# A nanobody against Halomonas AlpA

The starting design is a 122-residue nanobody directed at the prophage CP4-57 regulatory protein AlpA from Halomonas.

Target: MADPTRAATTGGNDTTAPEKQSASNAWHAWLSVKQLASRYGAHEATIWRWSREGRFVQPVKLAGNLTRWSLSDVESWEQAQREASA

Starting design: ELQLVESGGGLVQAGGSLTVSCAASGFPFRVFGMGWSRQAPGKERELVAGINNNGRTTYADTVKGRFTISRDNAKNTLYLQMNSLKPEDTAMYYCARLNQNFDTGTLRAYYWGQGTQVTVSG

Structure prediction before any mutation:
Amino acid sequence: MADPTRAATTGGNDTTAPEKQSASNAWHAWLSVKQLASRYGAHEATIWRWSREGRFVQPVKLAGNLTRWSLSDVESWEQAQREASA
Amino acid sequence: ELQLVESGGGLVQAGGSLTVSCAASGFPFRVFGMGWSRQAPGKERELVAGINNNGRTTYADTVKGRFTISRDNAKNTLYLQMNSLKPEDTAMYYCARLNQNFDTGTLRAYYWGQGTQVTVSG
Repeated sequence: MADPTRAATTGGNDTTAPEKQSASNAWHAWLSVKQLASRYGAHEATIWRWSREGRFVQPVKLAGNLTRWSLSDVESWEQAQREASA
Repeated sequence: ELQLVESGGGLVQAGGSLTVSCAASGFPFRVFGMGWSRQAPGKERELVAGINNNGRTTYADTVKGRFTISRDNAKNTLYLQMNSLKPEDTAMYYCARLNQNFDTGTLRAYYWGQGTQVTVSG
């Protein structure tokens, strides 16, 4: 259960976009179900089922009915899984 | 640093009630299932109640209907309300952080606190 895409520094926001709220930076702290499916090599339905069953991190409903998982929570959960397998 | 601190134990008459609680720190409490284990002298530790991060609960048959587990994620606190207490409920009660083993699905306790003593006199 490795995390080959562990977030590097998020300092790479090189956009020249107009004055925007800090919302443009919040994306990197959240994972979609698609990103989680890719991360674990599983179907999206499996990610939903794991959360529904209480076996995985619970998602958060963000504005606009967006459902996302906290990256830091996912990383904490993953570390606990490694400890349990040792 | 991960800490689980139990409190609320004491001496209670058979048929009485008691609530024990557990303050958790050093990890994102809302991410994990939590549980209560107990150990009586000369006996093996047993998990008597569990609550997953989605709020679903499970109970050992010996306490079902009498004990209620709950959690308050805003306060990082786990509770066990114990009613209709019997002398055989006398034990040290431990707060536990639970992980479900991904490969087997088995629910296992990997961290425990120091415990709080519950003594039920007949």

All structures and outcomes here are computed, not measured. Numbering runs sequentially along each chain and follows no antibody scheme.

In the binder's first loop, CDR1, Arg30 forms a salt bridge with target Asp73, while Pro28, Val31 and Phe32 lie along the same target helix. CDR2 meets the target between Arg52 and Gln58, and CDR3 reaches target residues including Arg55, Glu83 and Ala84.

## Around CDR1 and CDR2

Round 1. Does N53Q raise predicted affinity?

Result: No, it lowers it. Binder Asn53 hydrogen-bonds to target Gln58 and the Phe56 backbone. With glutamine, the nanobody cannot be placed reliably, perhaps because the extra carbon carries the amide past those partners.

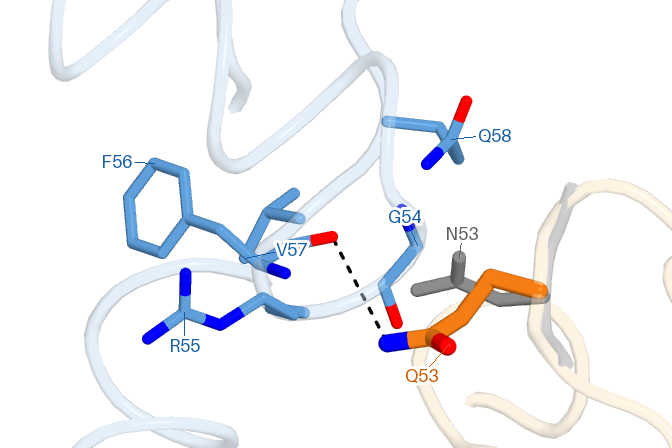
N53Q beside target Gly54, Phe56 and Gln58, with the old side chain gray, the new one orange and target residues blue. Each close-up shows one of several predicted models, with close polar atoms joined by dashes; some don't hold up in repeat predictions, and the text doesn't count them.

Round 2. A colleague expects V31Y+N54R to bind more poorly than the best design so far. Does the prediction agree?

Result: Yes, predicted binding weakens. Binder Val31 rests against target Asp73 and Trp77, and binder Asn54 hydrogen-bonds to the target's Arg52 backbone. Both replacements are bulkier, but the variant's placement is uncertain and neither can be blamed alone.

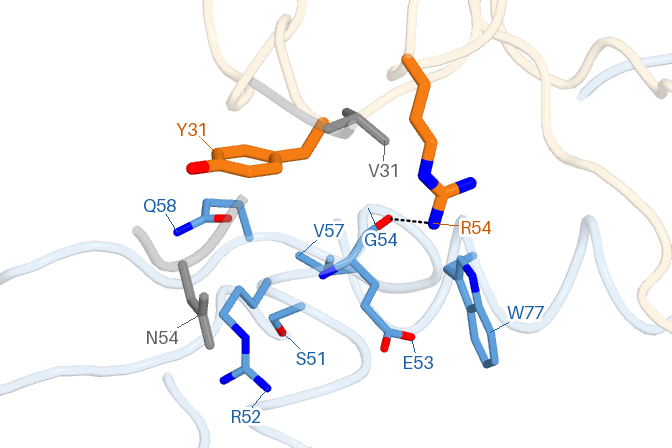
V31Y+N54R near target Arg52, Gly54 and Trp77.

Round 3. Could R30N boost binding?

Result: No, modelled binding falls. A short, neutral asparagine cannot reproduce the salt bridge to target Asp73, which may explain why no dependable pose emerges.

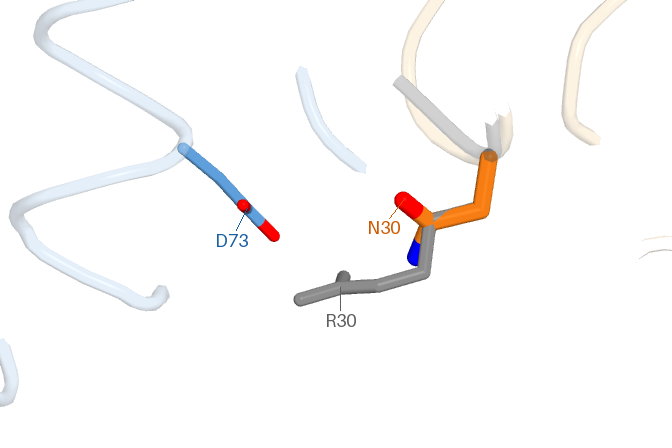
R30N laid onto the earlier pose, beside target Asp73.

Round 4. Should R30S+Y110P be avoided?

Result: Yes, predicted binding drops, and the docking becomes uncertain. Serine removes the charge facing target Asp73, while proline replaces a ring touching target Ala84 and constrains the CDR3 backbone. Either could be responsible.

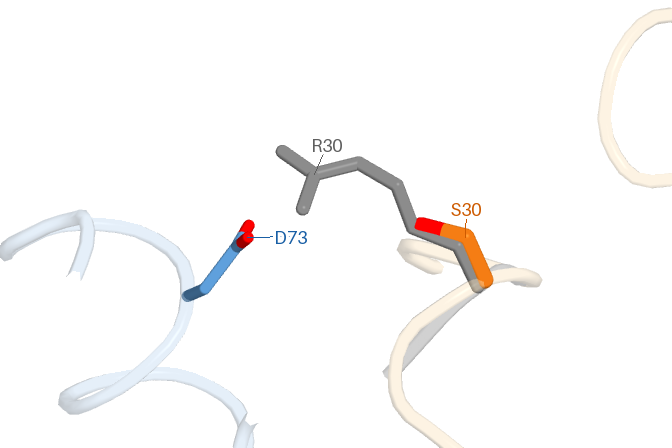
R30S laid onto the earlier pose, beside target Asp73.

Round 5. Is N54L predicted to bring a gain in affinity?

Result: Yes, predicted affinity improves, and the change is carried forward. Leucine gives up the hydrogen bond to the target's Arg52 backbone but nestles against target Arg52, Gly54 and Gln58. Elsewhere, binder Arg97 gains a salt bridge with target Glu83. Broader nonpolar contact, perhaps helped by that bridge, seems to outweigh the lost bond.

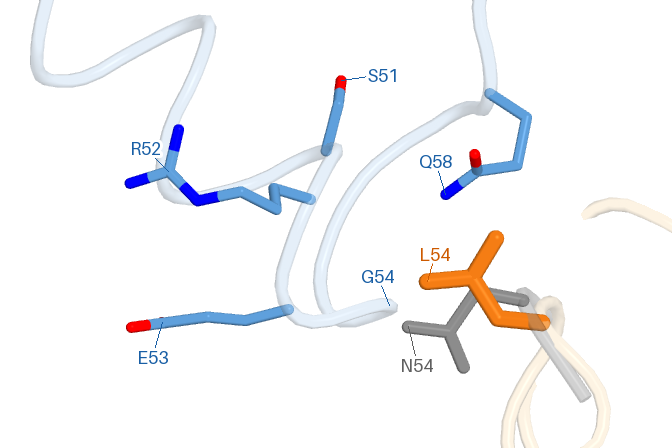
N54L among target Arg52, Gly54 and Gln58.

Round 6. Is it true, as a colleague thinks, that R30N weakens the Leu54 design?

Result: Yes, computed binding is far weaker. The salt bridge to target Asp73 is again forfeited and the pose is unresolved, so Leu54 apparently cannot compensate.

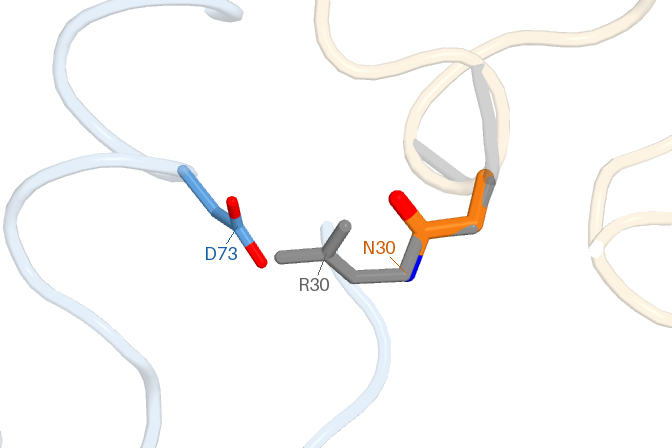
R30N overlaid on the Leu54 design's pose, near target Asp73.

## The target's tryptophans and nearby backbone

Round 7. Could F102Y strengthen binding?

Result: No, predicted binding declines. Binder Phe102, in CDR3, sits against target Trp50, Arg55 and Trp77. Tyrosine keeps both tryptophans but loses Arg55 as the pose shifts, suggesting that its hydroxyl fits poorly in this aromatic patch.

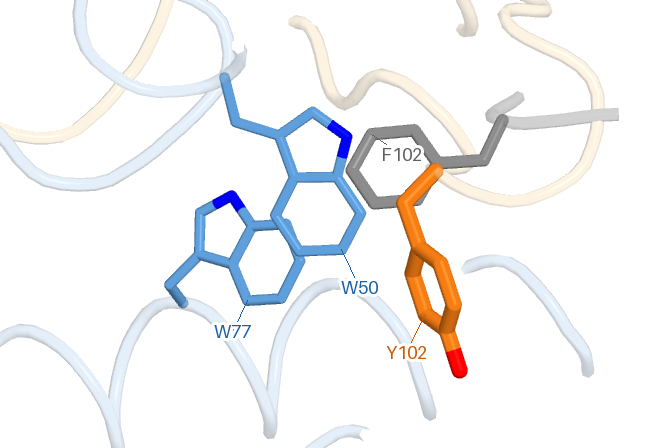
F102Y with target Trp50 and Trp77, the old binder laid onto the new pose.

Round 8. Is N53S a change to avoid?

Result: Yes, modelled binding drops sharply, leaving no trustworthy pose. Serine may be too short to reach both target Gln58 and the Phe56 backbone. Together with round 1, this suggests that asparagine's exact reach matters.

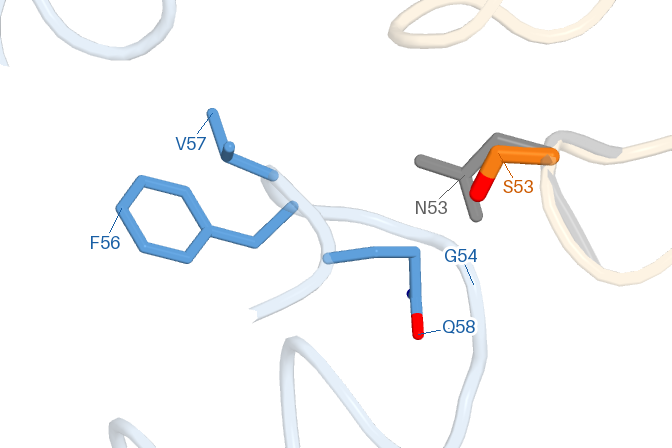
N53S laid onto the earlier pose, near target Gly54, Phe56 and Gln58.

Round 9. Does N52S increase predicted affinity?

Result: No, it greatly reduces it. Binder Asn52, in CDR2, hydrogen-bonds to the backbone of target Glu53. Serine may fall short of that partner, although the variant's structure is too uncertain to show this.

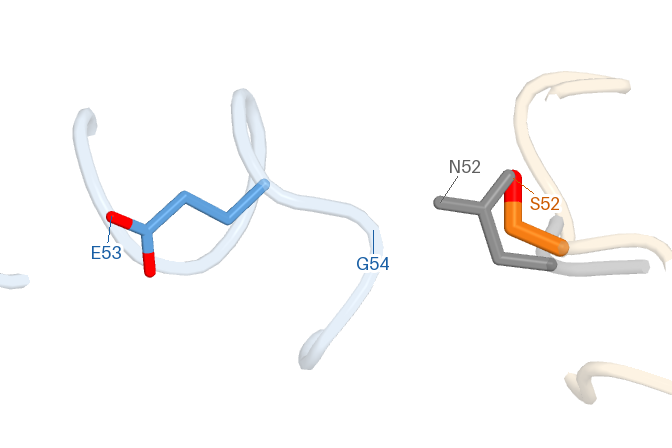
N52S beside target Glu53 and Gly54.

Round 10. A colleague suspects that F102E+Y110D binds less well than the best design so far. Is that the prediction?

Result: Yes, by a wide margin, and the binder has no clear placement. Glutamate substitutes a charge for the ring that lay against target Trp50 and Trp77. Binder Tyr110 only grazed target Ala80 and Glu83, so losing Phe102 seems the likelier cause, but this round cannot separate them.

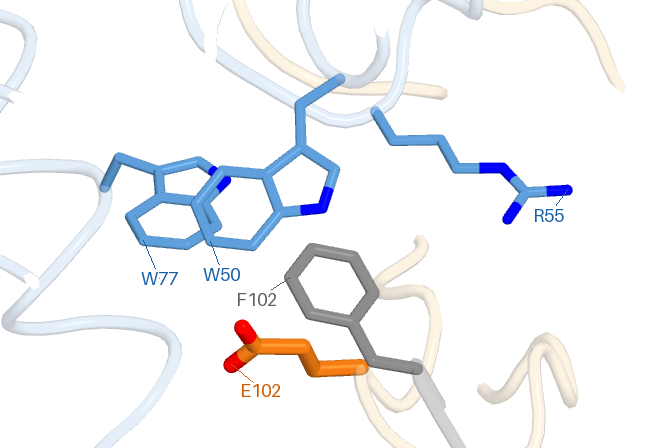
F102E laid onto the earlier pose, among target Trp50, Arg55 and Trp77.

## Along the target's helices and adjoining loop

Round 11. Could N99V boost binding?

Result: Yes, predicted binding rises, and Val99 is kept alongside Leu54. This CDR3 position trades a hydrogen bond to target Gln81 for contact with target Ala84, whose methyl group plausibly suits a small nonpolar neighbour. Binder Asn52 also gains contact with target Gly54, and binder Tyr110 settles against target Glu83.

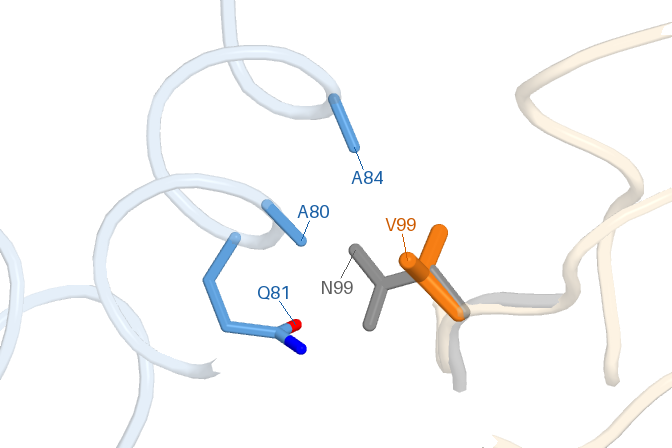
N99V near target Ala80, Gln81 and Ala84, the old binder laid onto the new pose.

Round 12. Should R30G be avoided?

Result: Yes, computed binding falls steeply, and no reliable pose remains. Glycine has no side chain to offer target Asp73, again pointing to the value of the salt bridge.

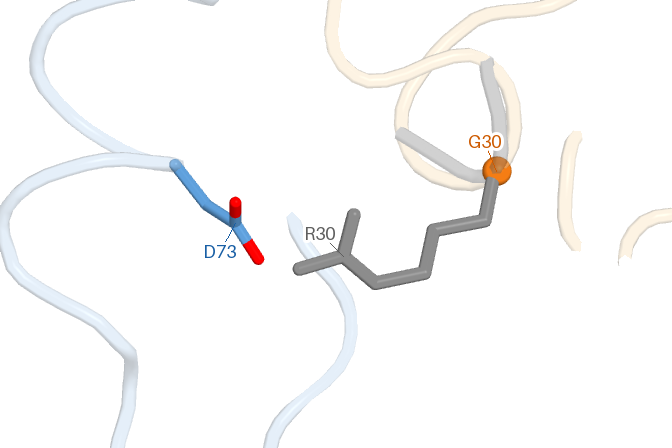
R30G laid onto the earlier pose, beside target Asp73.

Round 13. Does L54Q+R56K bring a gain in affinity?

Result: No, predicted affinity is much lower. Binder Gln54 hydrogen-bonds to target Gln58 but loses leucine's contacts with target Arg52 and Gly54. Binder Arg56 hydrogen-bonded to the target's Arg52 backbone, whereas lysine finds no lasting partner despite carrying the same charge. Both losses may contribute.

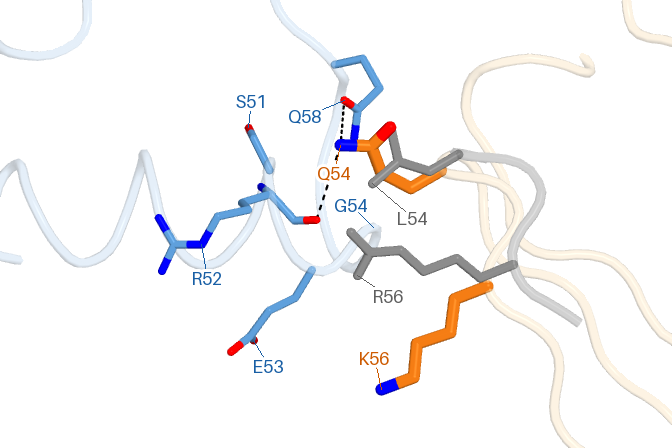
L54Q+R56K near target Arg52, Gly54 and Gln58.

Round 14. Would V99Y+Y110R bind more poorly than the best design so far, as a colleague thinks?

Result: Yes, it is predicted to bind far more poorly. Binder Tyr99 still touches target Ala84, but Arg110 only brushes target Glu83 and Ala84, where tyrosine had rested. Extra bulk at 99, lost packing at 110, or both could account for the drop.

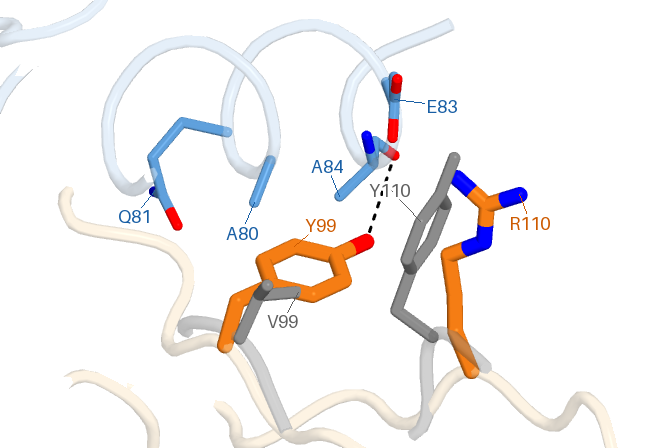
V99Y+Y110R beside target Ala80, Gln81, Glu83 and Ala84.

Round 15. Could P28L improve binding?

Result: No, modelled binding is much weaker, and the pose is in doubt. Binder Pro28 leans on target Ser76, a contact that hardly explains so large a loss. Proline's rigid ring may help shape CDR1.

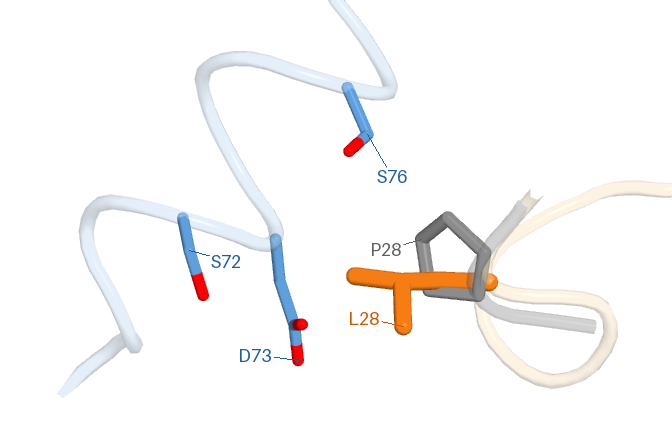
P28L near target Ser72, Asp73 and Ser76.

Round 16. Should Q100E+L107W be avoided?

Result: No, predicted binding improves greatly, and both changes are kept. Binder Gln100 simply lay against target Arg55. In a shifted pose, the negatively charged Glu100 forms a salt bridge with it, and the glutamate's backbone hydrogen-bonds to target Gln81. Neither leucine nor tryptophan at binder position 107 touches the target consistently. The charge pair is a plausible explanation, but an indirect effect of Trp107 on CDR3 cannot be excluded.

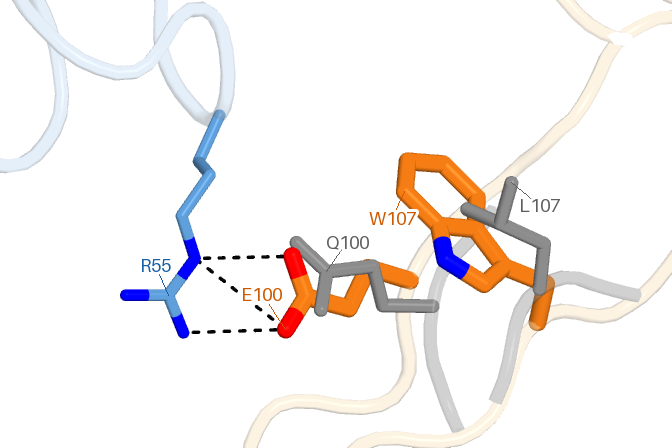
Q100E+L107W with target Arg55, the old binder laid onto the new pose.

## The whole interface

The best design overall carries N54L+N99V+Q100E+L107W. It ranks far above the start, and its interface is predicted with confidence.

Final design: ELQLVESGGGLVQAGGSLTVSCAASGFPFRVFGMGWSRQAPGKERELVAGINNLGRTTYADTVKGRFTISRDNAKNTLYLQMNSLKPEDTAMYYCARLVENFDTGTWRAYYWGQGTQVTVSG

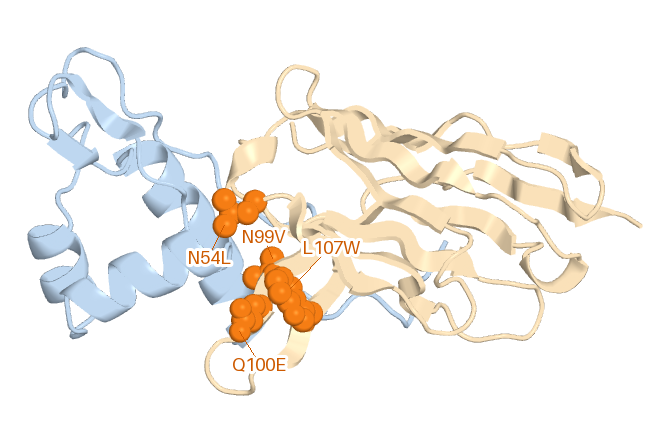
The final complex, with the target pale blue, the binder pale orange and side chains that differ from the start as orange spheres.

In CDR1, the predictions favor Arg30 opposite target Asp73, with rigid Pro28 nearby. In CDR2, they favor asparagines at 52 and 53 to hydrogen-bond to the target's backbone, and nonpolar leucine at 54. In CDR3, they favor compact Val99 against target Ala84 and the plain ring of Phe102 against target Trp50 and Trp77. Binder Glu100 facing target Arg55 also appears favorable, as do binder Arg56 and Tyr110, though these positions, like 107, are changed only in pairs.

The predictions argue against short neutral residues at binder position 30, leucine at 28, serine at 52, longer or shorter side chains at 53, and added polarity at 102.